Designing a nanobody against RecX, candidate by candidate

The target is regulatory protein RecX from a Chloroflexota bacterium, or possibly one domain of it: MPAILSVRPTGSISTVNFDDGTSIRCTRDFIRRSNISRGQEIDPVFVDRLRDSAASDLARVQAERLNQRGRLSRREIAVRMQQAGIQEPHIGTALTELVERGELVDYHVALASTRRNLSRELSRNPDLTWSRFRSTHGRRLALRGFGARDSAQALKQAWTELTEASLARGR

The starting binder is a nanobody: QLQLVESGGGLVQAGGSLRLSCTASGSTFVMGWFRQGPGKEREFVAVINWDGSRIYYVDSVKGRFTISRDNAKNTLYLQMNSLKSEDTAVYYCAAITEERPNDIYWGKGTRVTVSS

Here is the predicted structure of the unmutated complex.
Amino acid sequence: MPAILSVRPTGSISTVNFDDGTSIRCTRDFIRRSNISRGQEIDPVFVDRLRDSAASDLARVQAERLNQRGRLSRREIAVRMQQAGIQEPHIGTALTELVERGELVDYHVALASTRRNLSRELSRNPDLTWSRFRSTHGRRLALRGFGARDSAQALKQAWTELTEASLARGR
Amino acid sequence: QLQLVESGGGLVQAGGSLRLSCTASGSTFVMGWFRQGPGKEREFVAVINWDGSRIYYVDSVKGRFTISRDNAKNTLYLQMNSLKSEDTAVYYCAAITEERPNDIYWGKGTRVTVSS
Repeated sequence: MPAILSVRPTGSISTVNFDDGTSIRCTRDFIRRSNISRGQEIDPVFVDRLRDSAASDLARVQAERLNQRGRLSRREIAVRMQQAGIQEPHIGTALTELVERGELVDYHVALASTRRNLSRELSRNPDLTWSRFRSTHGRRLALRGFGARDSAQALKQAWTELTEASLARGR
Repeated sequence: QLQLVESGGGLVQAGGSLRLSCTASGSTFVMGWFRQGPGKEREFVAVINWDGSRIYYVDSVKGRFTISRDNAKNTLYLQMNSLKSEDTAVYYCAAITEERPNDIYWGKGTRVTVSS
């Protein structure tokens, strides 16, 4: 019977260590909800269930945190989750849930990024052309993992808004 | 060098209607109408993007004026209904090409006079 040896917090993540040398990474909230404490003996079948539930919860919380500002593509969030040691099945599930709820929409992220960059580039170069902007920023969007359709639409939309504003000012 | 030619101006009684046209010598991206009344600065009237999905008007003409375009003919329209004396102005067509958003091309204008 594995027993919980310690529960050690590191920032927002906690590590539950068992006396067999294995461990589970989880959120503090997961620990509270699951009534985990030092000295508990846990049936090995429940340890496997606990491990899977903890990993799923951690992936969901991390995906939501990384998506909070709306500044990262789906691919960028996935890469950061991988680098944090989150397993692929849980990454895919967490990101799919965000997409299905409409909370992660790559087009909206690409458009917001394009608007910010266009504003910045125009202040540096008032003679900026569509061909130059599409080429340089389009390459940046591709490197960040945005799809070709989302990128093309974001570039065209931001550029259209610029030209409408320019015409309305009459300058 | 893009050329813009307005037509359709004239004398009309208050409450009447006119339709202005502007033909461009080539493809445009965003087009619009401006006007300059006697002793006033040129002011924005309406703008339309290339596919007509985004249209904006100055508040004083909303509900009375309708901007539209026919890209097959390179032509911009302004349907002006319920005309008022304060609509009296020279109306200018303006356009921007996709490549150069800060290069505004202007027509020479067409005069609209609204009499009481």

The site is mainly a helical stretch of the target from Lys156 to Arg169, with the tail that follows it and a neighbouring patch around Trp130. The nanobody meets it with both loops and framework. Residues are numbered sequentially along each chain, not by an antibody scheme.

All structures and binding outcomes here are computed, and none is an experimental measurement. Each candidate is made from the best design so far, the incumbent, and compared with it.

What does I104V do, given that the binder's Ile104, in the third binding loop, rests against the target's Leu167, Gly170 and Arg171? The candidate is predicted to bind worse, and it cannot be placed reliably on the target. Valine is one carbon shorter, so the starting loop may depend on isoleucine's reach.

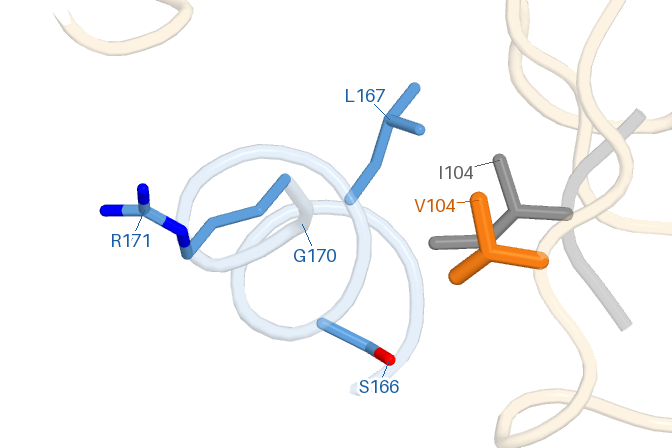
I104V is shown with the old side chain in gray, the new one in orange, and target residues Ser166, Leu167, Gly170 and Arg171 in blue. In every panel, a dashed line is a polar contact in that particular model; the description keeps to bonds found in a majority of the models.

The binder's Ala94, just before that loop, only grazes the target's Leu167, so how does A94V fare? It is expected to reduce affinity. No dependable bound structure emerges, though a branched side chain may simply be too bulky here.

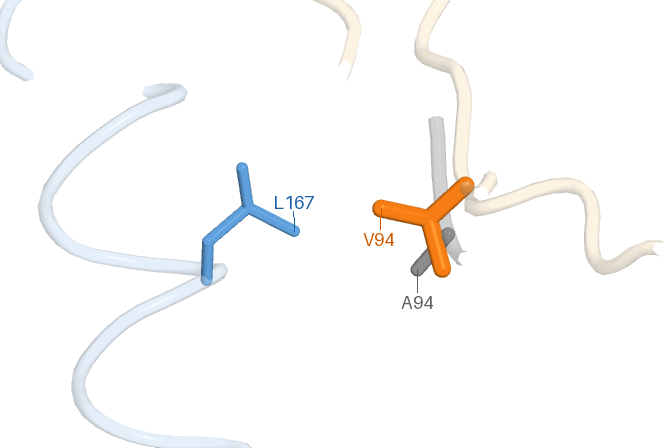
A94V is shown beside the target's Leu167.

What about F29L, in the first binding loop, where Phe29 lies against the target's Lys156, Trp159, Thr160 and Thr163? This candidate is expected to be a weaker binder, and its position on the target is uncertain. Leucine is still hydrophobic, but probably covers the helix less well than a flat ring.

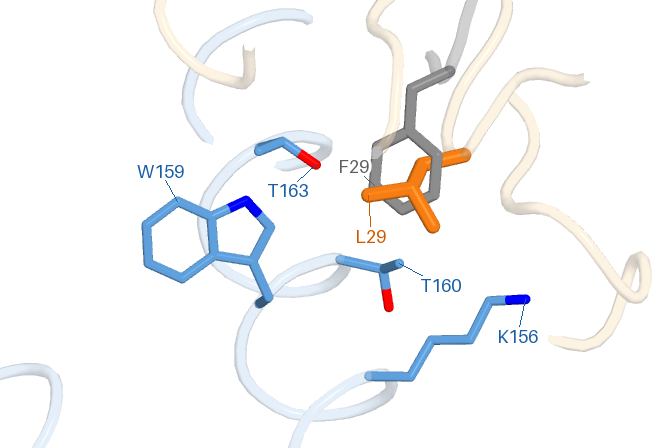
F29L is shown with the target's Lys156, Trp159, Thr160 and Thr163.

What happens with D103A, when the binder's Asp103, in the third loop, has no lasting contact with the target? The candidate is predicted to bind better and becomes the incumbent. Ala103 has no lasting contact either, so the contacts do not explain the gain. Removing the charge might alter the loop's preferred shape.

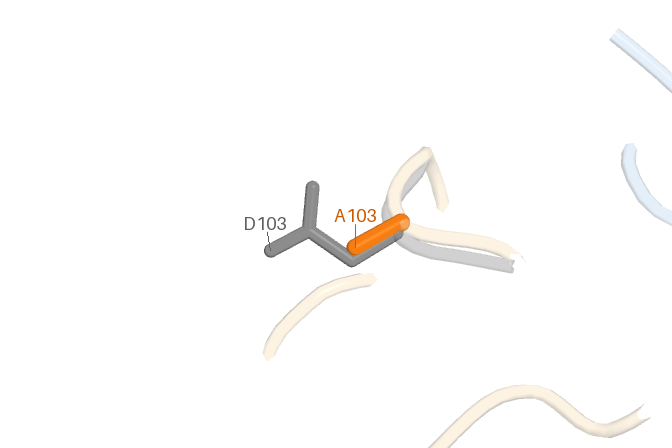
D103A is shown with no target residue near enough to draw.

How does F29Y fare, adding a hydroxyl to the binder ring that covers the target's Lys156, Trp159, Thr160 and Thr163? It is predicted to bind worse. Tyr29 forms a hydrogen bond to Thr160 and still touches Lys156 and Thr163, but loses Trp159. The new bond apparently does not repay the lost packing.

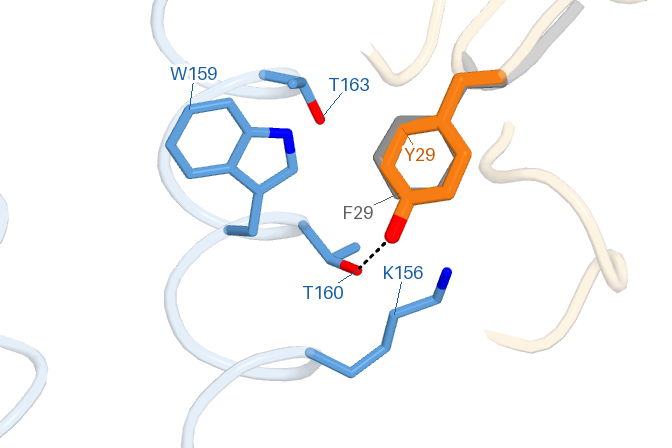
F29Y is shown against the target's Lys156, Trp159, Thr160 and Thr163.

What follows from I104T, which puts a small polar residue where the binder's isoleucine meets the target's Leu167, Gly170 and Arg171? A weaker binder is expected, and no trustworthy complex is obtained. As with valine, the loop in its present form seems to need the larger hydrophobic side chain.

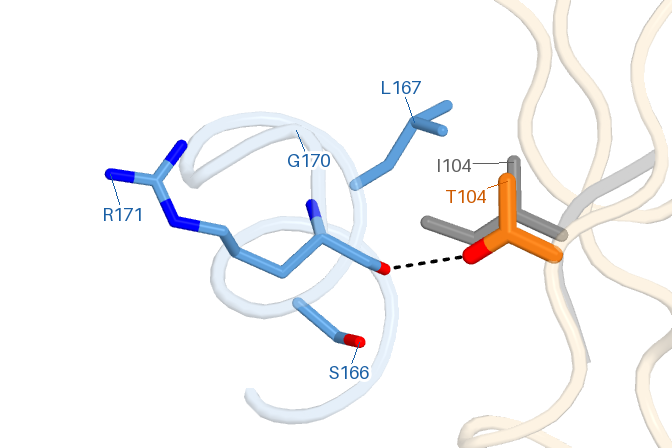
I104T is shown near the target's Ser166, Leu167, Gly170 and Arg171.

In the binder's second loop, Asn49 just brushes the target's Thr160 and Glu164, so what does N49S do? It is expected to enhance affinity greatly, and it joins D103A in the incumbent. Ser49 brushes the same residues, so the contacts offer no explanation. One possibility is that a smaller side chain lets the surrounding surface settle against the helix.

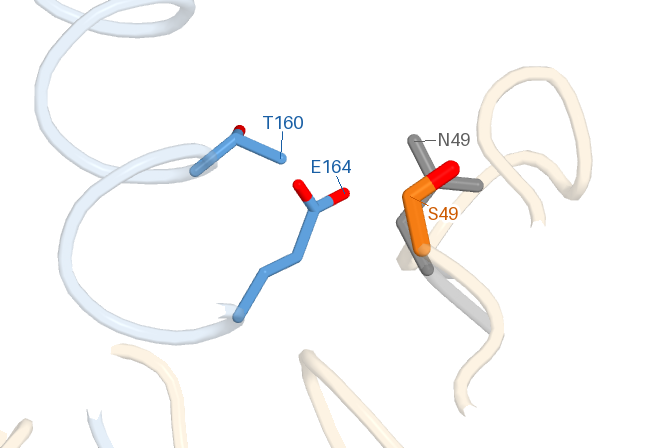
N49S is shown with the target's Thr160 and Glu164.

What if F29Q sets a flexible amide in place of the binder ring lying on the target's Lys156, Trp159, Thr160 and Thr163? The candidate is predicted to bind far worse. Gln29 hydrogen-bonds to Lys156 and Thr160 and touches Thr163, but not Trp159, and the binder's Phe34 loses the target's Ala168. Again, polar bonds seem a poor substitute for phenylalanine's fit.

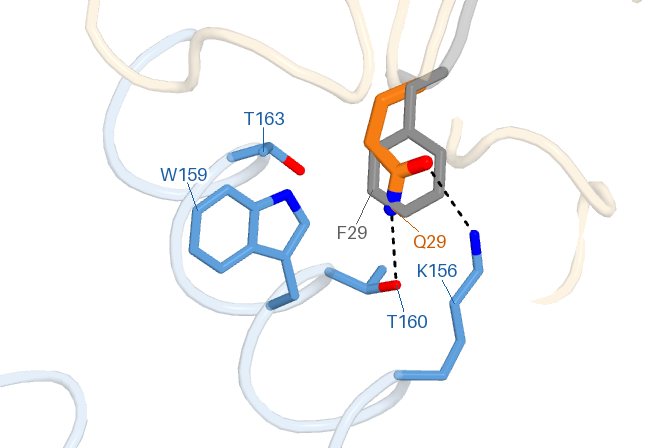
F29Q is shown among the target's Lys156, Trp159, Thr160 and Thr163.

What does S49A do by removing the hydroxyl from the binder's Ser49, which lightly touches the target's Thr160 and Glu164? Predicted binding is about the same, and the incumbent keeps serine. Ala49 makes the same light contacts, although the binder's Phe34 loses the target's Ala168. This suggests that small size matters more than the hydroxyl.

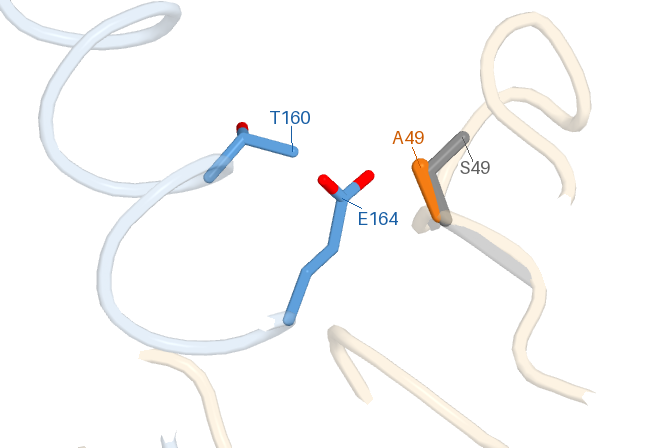
S49A is shown beside the target's Thr160 and Glu164.

How does F29Y/E99D/N102R/I104F fare? In the incumbent, Phe29 covers the target helix around Trp159, and Ile104 meets its end around Leu167. The binder's Glu99 hydrogen-bonds to the target's Thr129 and Ser131 and pairs backbones with Trp130, while its Asn102 bonds to the backbone of the target's Pro126. The candidate is expected to be a much weaker binder, with no reliable placement. F29Y is unfavourable alone, and the shorter Asp99 may miss its partners, but the effects cannot be separated.

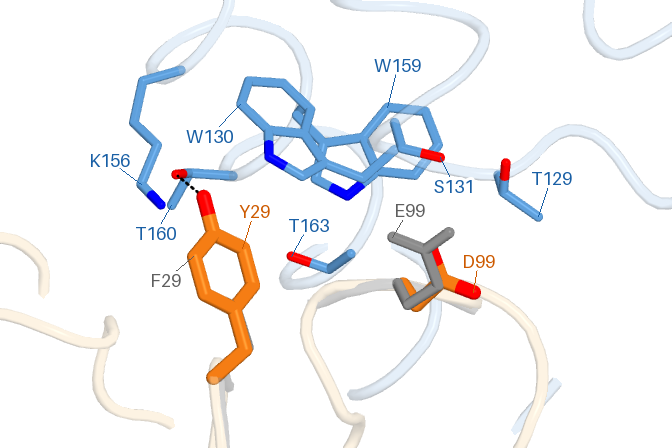
E99D and F29Y are shown with target residues including Thr129, Trp130, Ser131 and Trp159.

What comes of G32N/S49L/P101A/N102L? The binder's Gly32 grazes the target's Leu167, and Ser49 grazes Thr160 and Glu164. In the third loop, Pro101 sits against the target's Trp159 and Leu162 with a backbone hydrogen bond to Ser166, and Asn102 bonds to Pro126. The set is predicted to bind far worse, and its contacts cannot be read with confidence. Crowding at binder positions 32 and 49 is plausible, though no single mutation can be blamed.

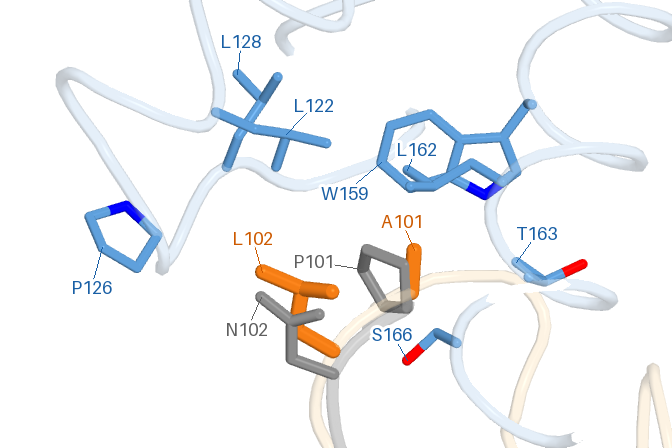
P101A and N102L are shown with target residues including Pro126, Trp159, Leu162 and Ser166.

And F29K/P101A/N102R/I104V? It replaces the binder's Phe29 and Pro101, which both touch the target's Trp159, along with Asn102, bonded to Pro126, and Ile104, lying on Leu167, Gly170 and Arg171. It is expected to reduce affinity sharply. Ala101 keeps proline's contacts and adds Thr163, but Lys29, while bonding to Thr160, gives up Lys156 and Trp159. Arg102 only skims the target, and Val104 holds just Arg171. Elsewhere, the binder's Phe34 and Phe44 lose the target's Ala168, and its Trp50 loses Lys156. Packing seems to loosen broadly, perhaps aggravated by new positive charges near the target's Lys156 and Arg171.

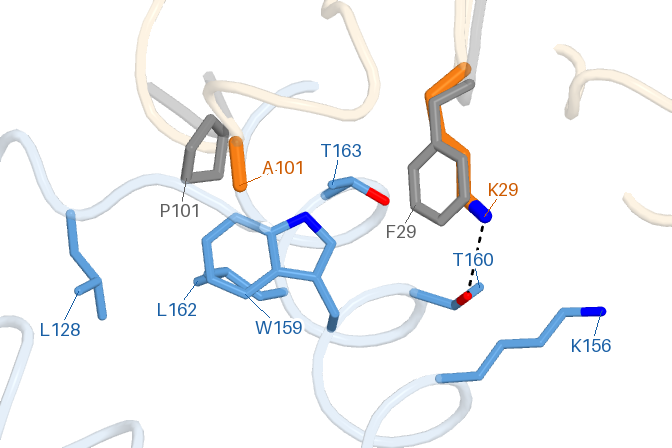
P101A and F29K are shown with target residues including Lys156, Trp159, Thr160 and Leu162.

What does S49N/T97I/N102T/I104V do? The binder's Thr97 has no regular target partner, while Ser49 brushes the target's Thr160 and Glu164, Asn102 bonds to Pro126, and Ile104 rests on Leu167 and the tail. A much weaker binder is expected, and no convincing bound arrangement appears. The candidate undoes the favourable N49S and repeats the unfavourable I104V, which may be enough to explain the result, so it says little about the other two mutations.

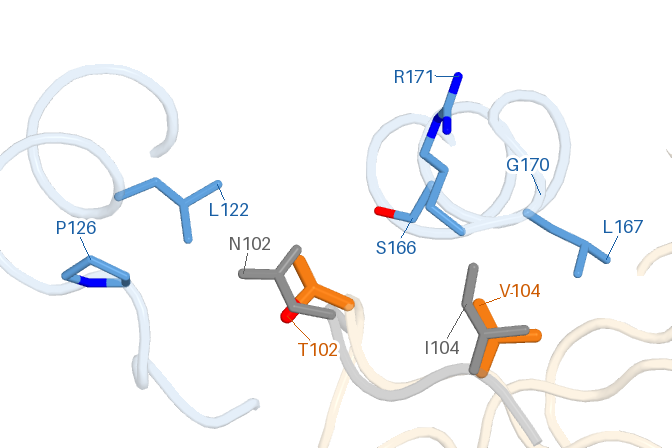
I104V and N102T are shown with target residues including Pro126, Leu167, Gly170 and Arg171.

How about R54S/T97I/N102F/I104T? The binder's Arg54, in the second loop, lies against the target's Glu164 and forms a salt bridge with it. Thr97 has no regular partner, Asn102 bonds to the target's Pro126, and Ile104 covers Leu167, Gly170 and Arg171. The candidate is predicted to bind better, and all four mutations enter the incumbent. Ser54 hydrogen-bonds to Glu164, and Phe102 trades the Pro126 bond for packing against the target's Leu122, Leu162 and Ser166. Neither Ile97 nor Thr104 makes steady contact, but the binder's Ala94 now sits against Leu167. An aromatic ring beside two leucines could supply a hydrophobic anchor that makes Ile104 dispensable. That remains an inference, since N102F is not tested alone, and I104T may be merely tolerated.

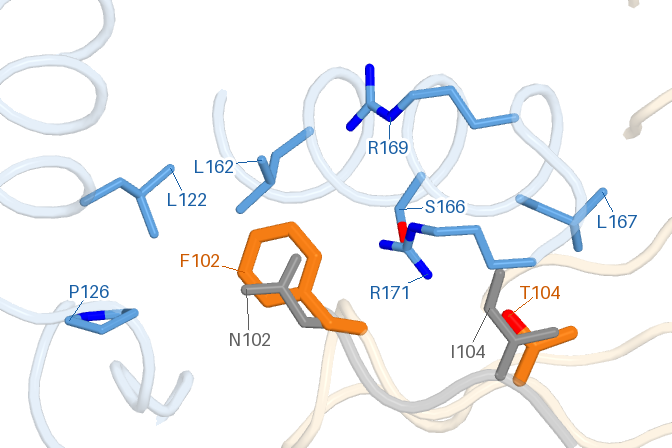
N102F and I104T are shown with target residues including Leu122, Leu162, Ser166 and Leu167.

What happens with S49H/S54R/I96N/E99D? The binder's Ser49 grazes the target's Thr160 and Glu164, and Ser54 bonds to Glu164. Its Ile96 lies on the target's Thr163, Ser166 and Leu167, and Glu99 bonds along Thr129, Trp130 and Ser131. The combination is expected to reduce affinity greatly and yields no dependable complex. Added bulk at 49, polarity at 96 and shorter reach at 99 could each contribute.

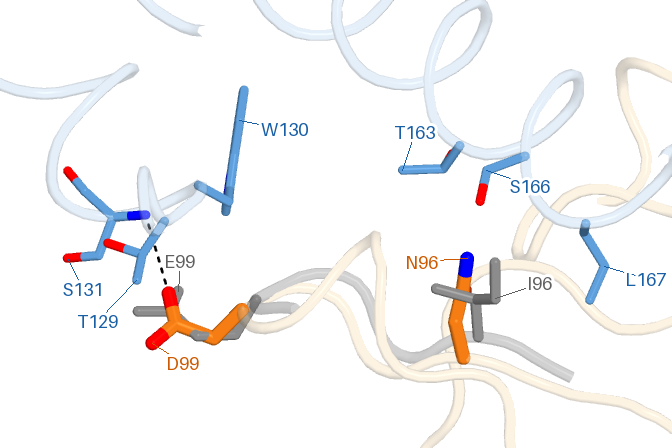
E99D and I96N are shown with the target's Thr129, Trp130, Ser131, Thr163, Ser166 and Leu167.

What does S49H do alone, putting a ring where the binder's serine lightly meets the target's Thr160 and Glu164? It is predicted to bind far worse, and the incumbent stays. The candidate cannot be positioned with confidence, but limited room would fit the pattern: serine and alanine fare alike, while asparagine, histidine and the combination containing leucine fare much worse. S49H could also account for the previous result, leaving the cost of its companions unknown.

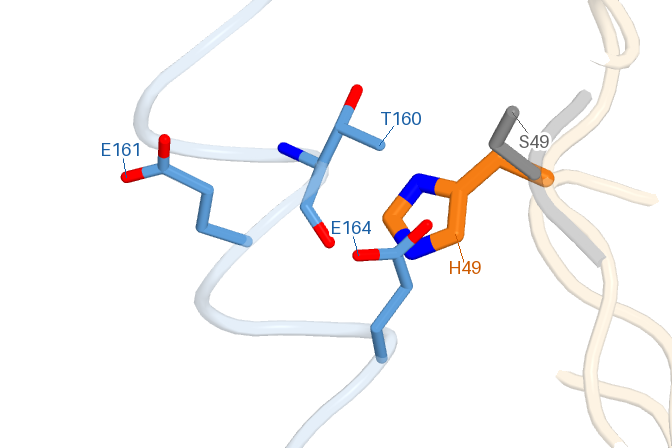
S49H is laid onto the earlier design's pose beside the target's Thr160, Glu161 and Glu164.

The best design overall carries N49S/R54S/T97I/N102F/D103A/I104T: QLQLVESGGGLVQAGGSLRLSCTASGSTFVMGWFRQGPGKEREFVAVISWDGSSIYYVDSVKGRFTISRDNAKNTLYLQMNSLKSEDTAVYYCAAIIEERPFATYWGKGTRVTVSS

It is predicted to bind far better than the starting nanobody, and its interface is modelled with moderate confidence.

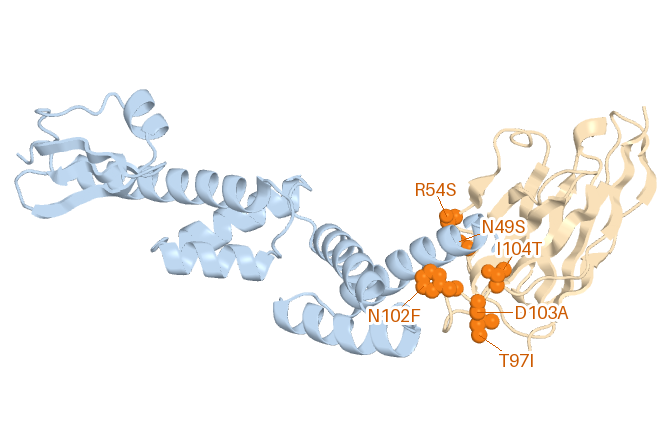
The whole final complex is shown with the target in pale blue, the binder in pale orange, and side chains that differ from the start as orange spheres.

For this target, the predictions favor a largely hydrophobic binder surface along the helix. Phenylalanine is preferred at binder position 29, against the target's Trp159, over leucine, tyrosine or glutamine. The binder's Val30, Phe34, Phe44, Val47, Ala94 and Ile96 gather around the target's Leu167 and Ala168. Polar contacts come from the binder's Glu98, salt-bridged to Lys156, and Glu99, bonded along Thr129 to Ser131. Most of these roles rest on modelled contacts and are not tested by single mutations.

The predictions also favor a small residue, serine or alanine, at binder position 49, and alanine over aspartate at 103. Phe102, against the target's Leu122 and Leu162, is favored as part of a set with Ser54, Ile97 and Thr104. They argue against adding bulk at 49 or 94, trading the packing of Phe29 for hydrogen bonds, and shrinking Ile104 on its own.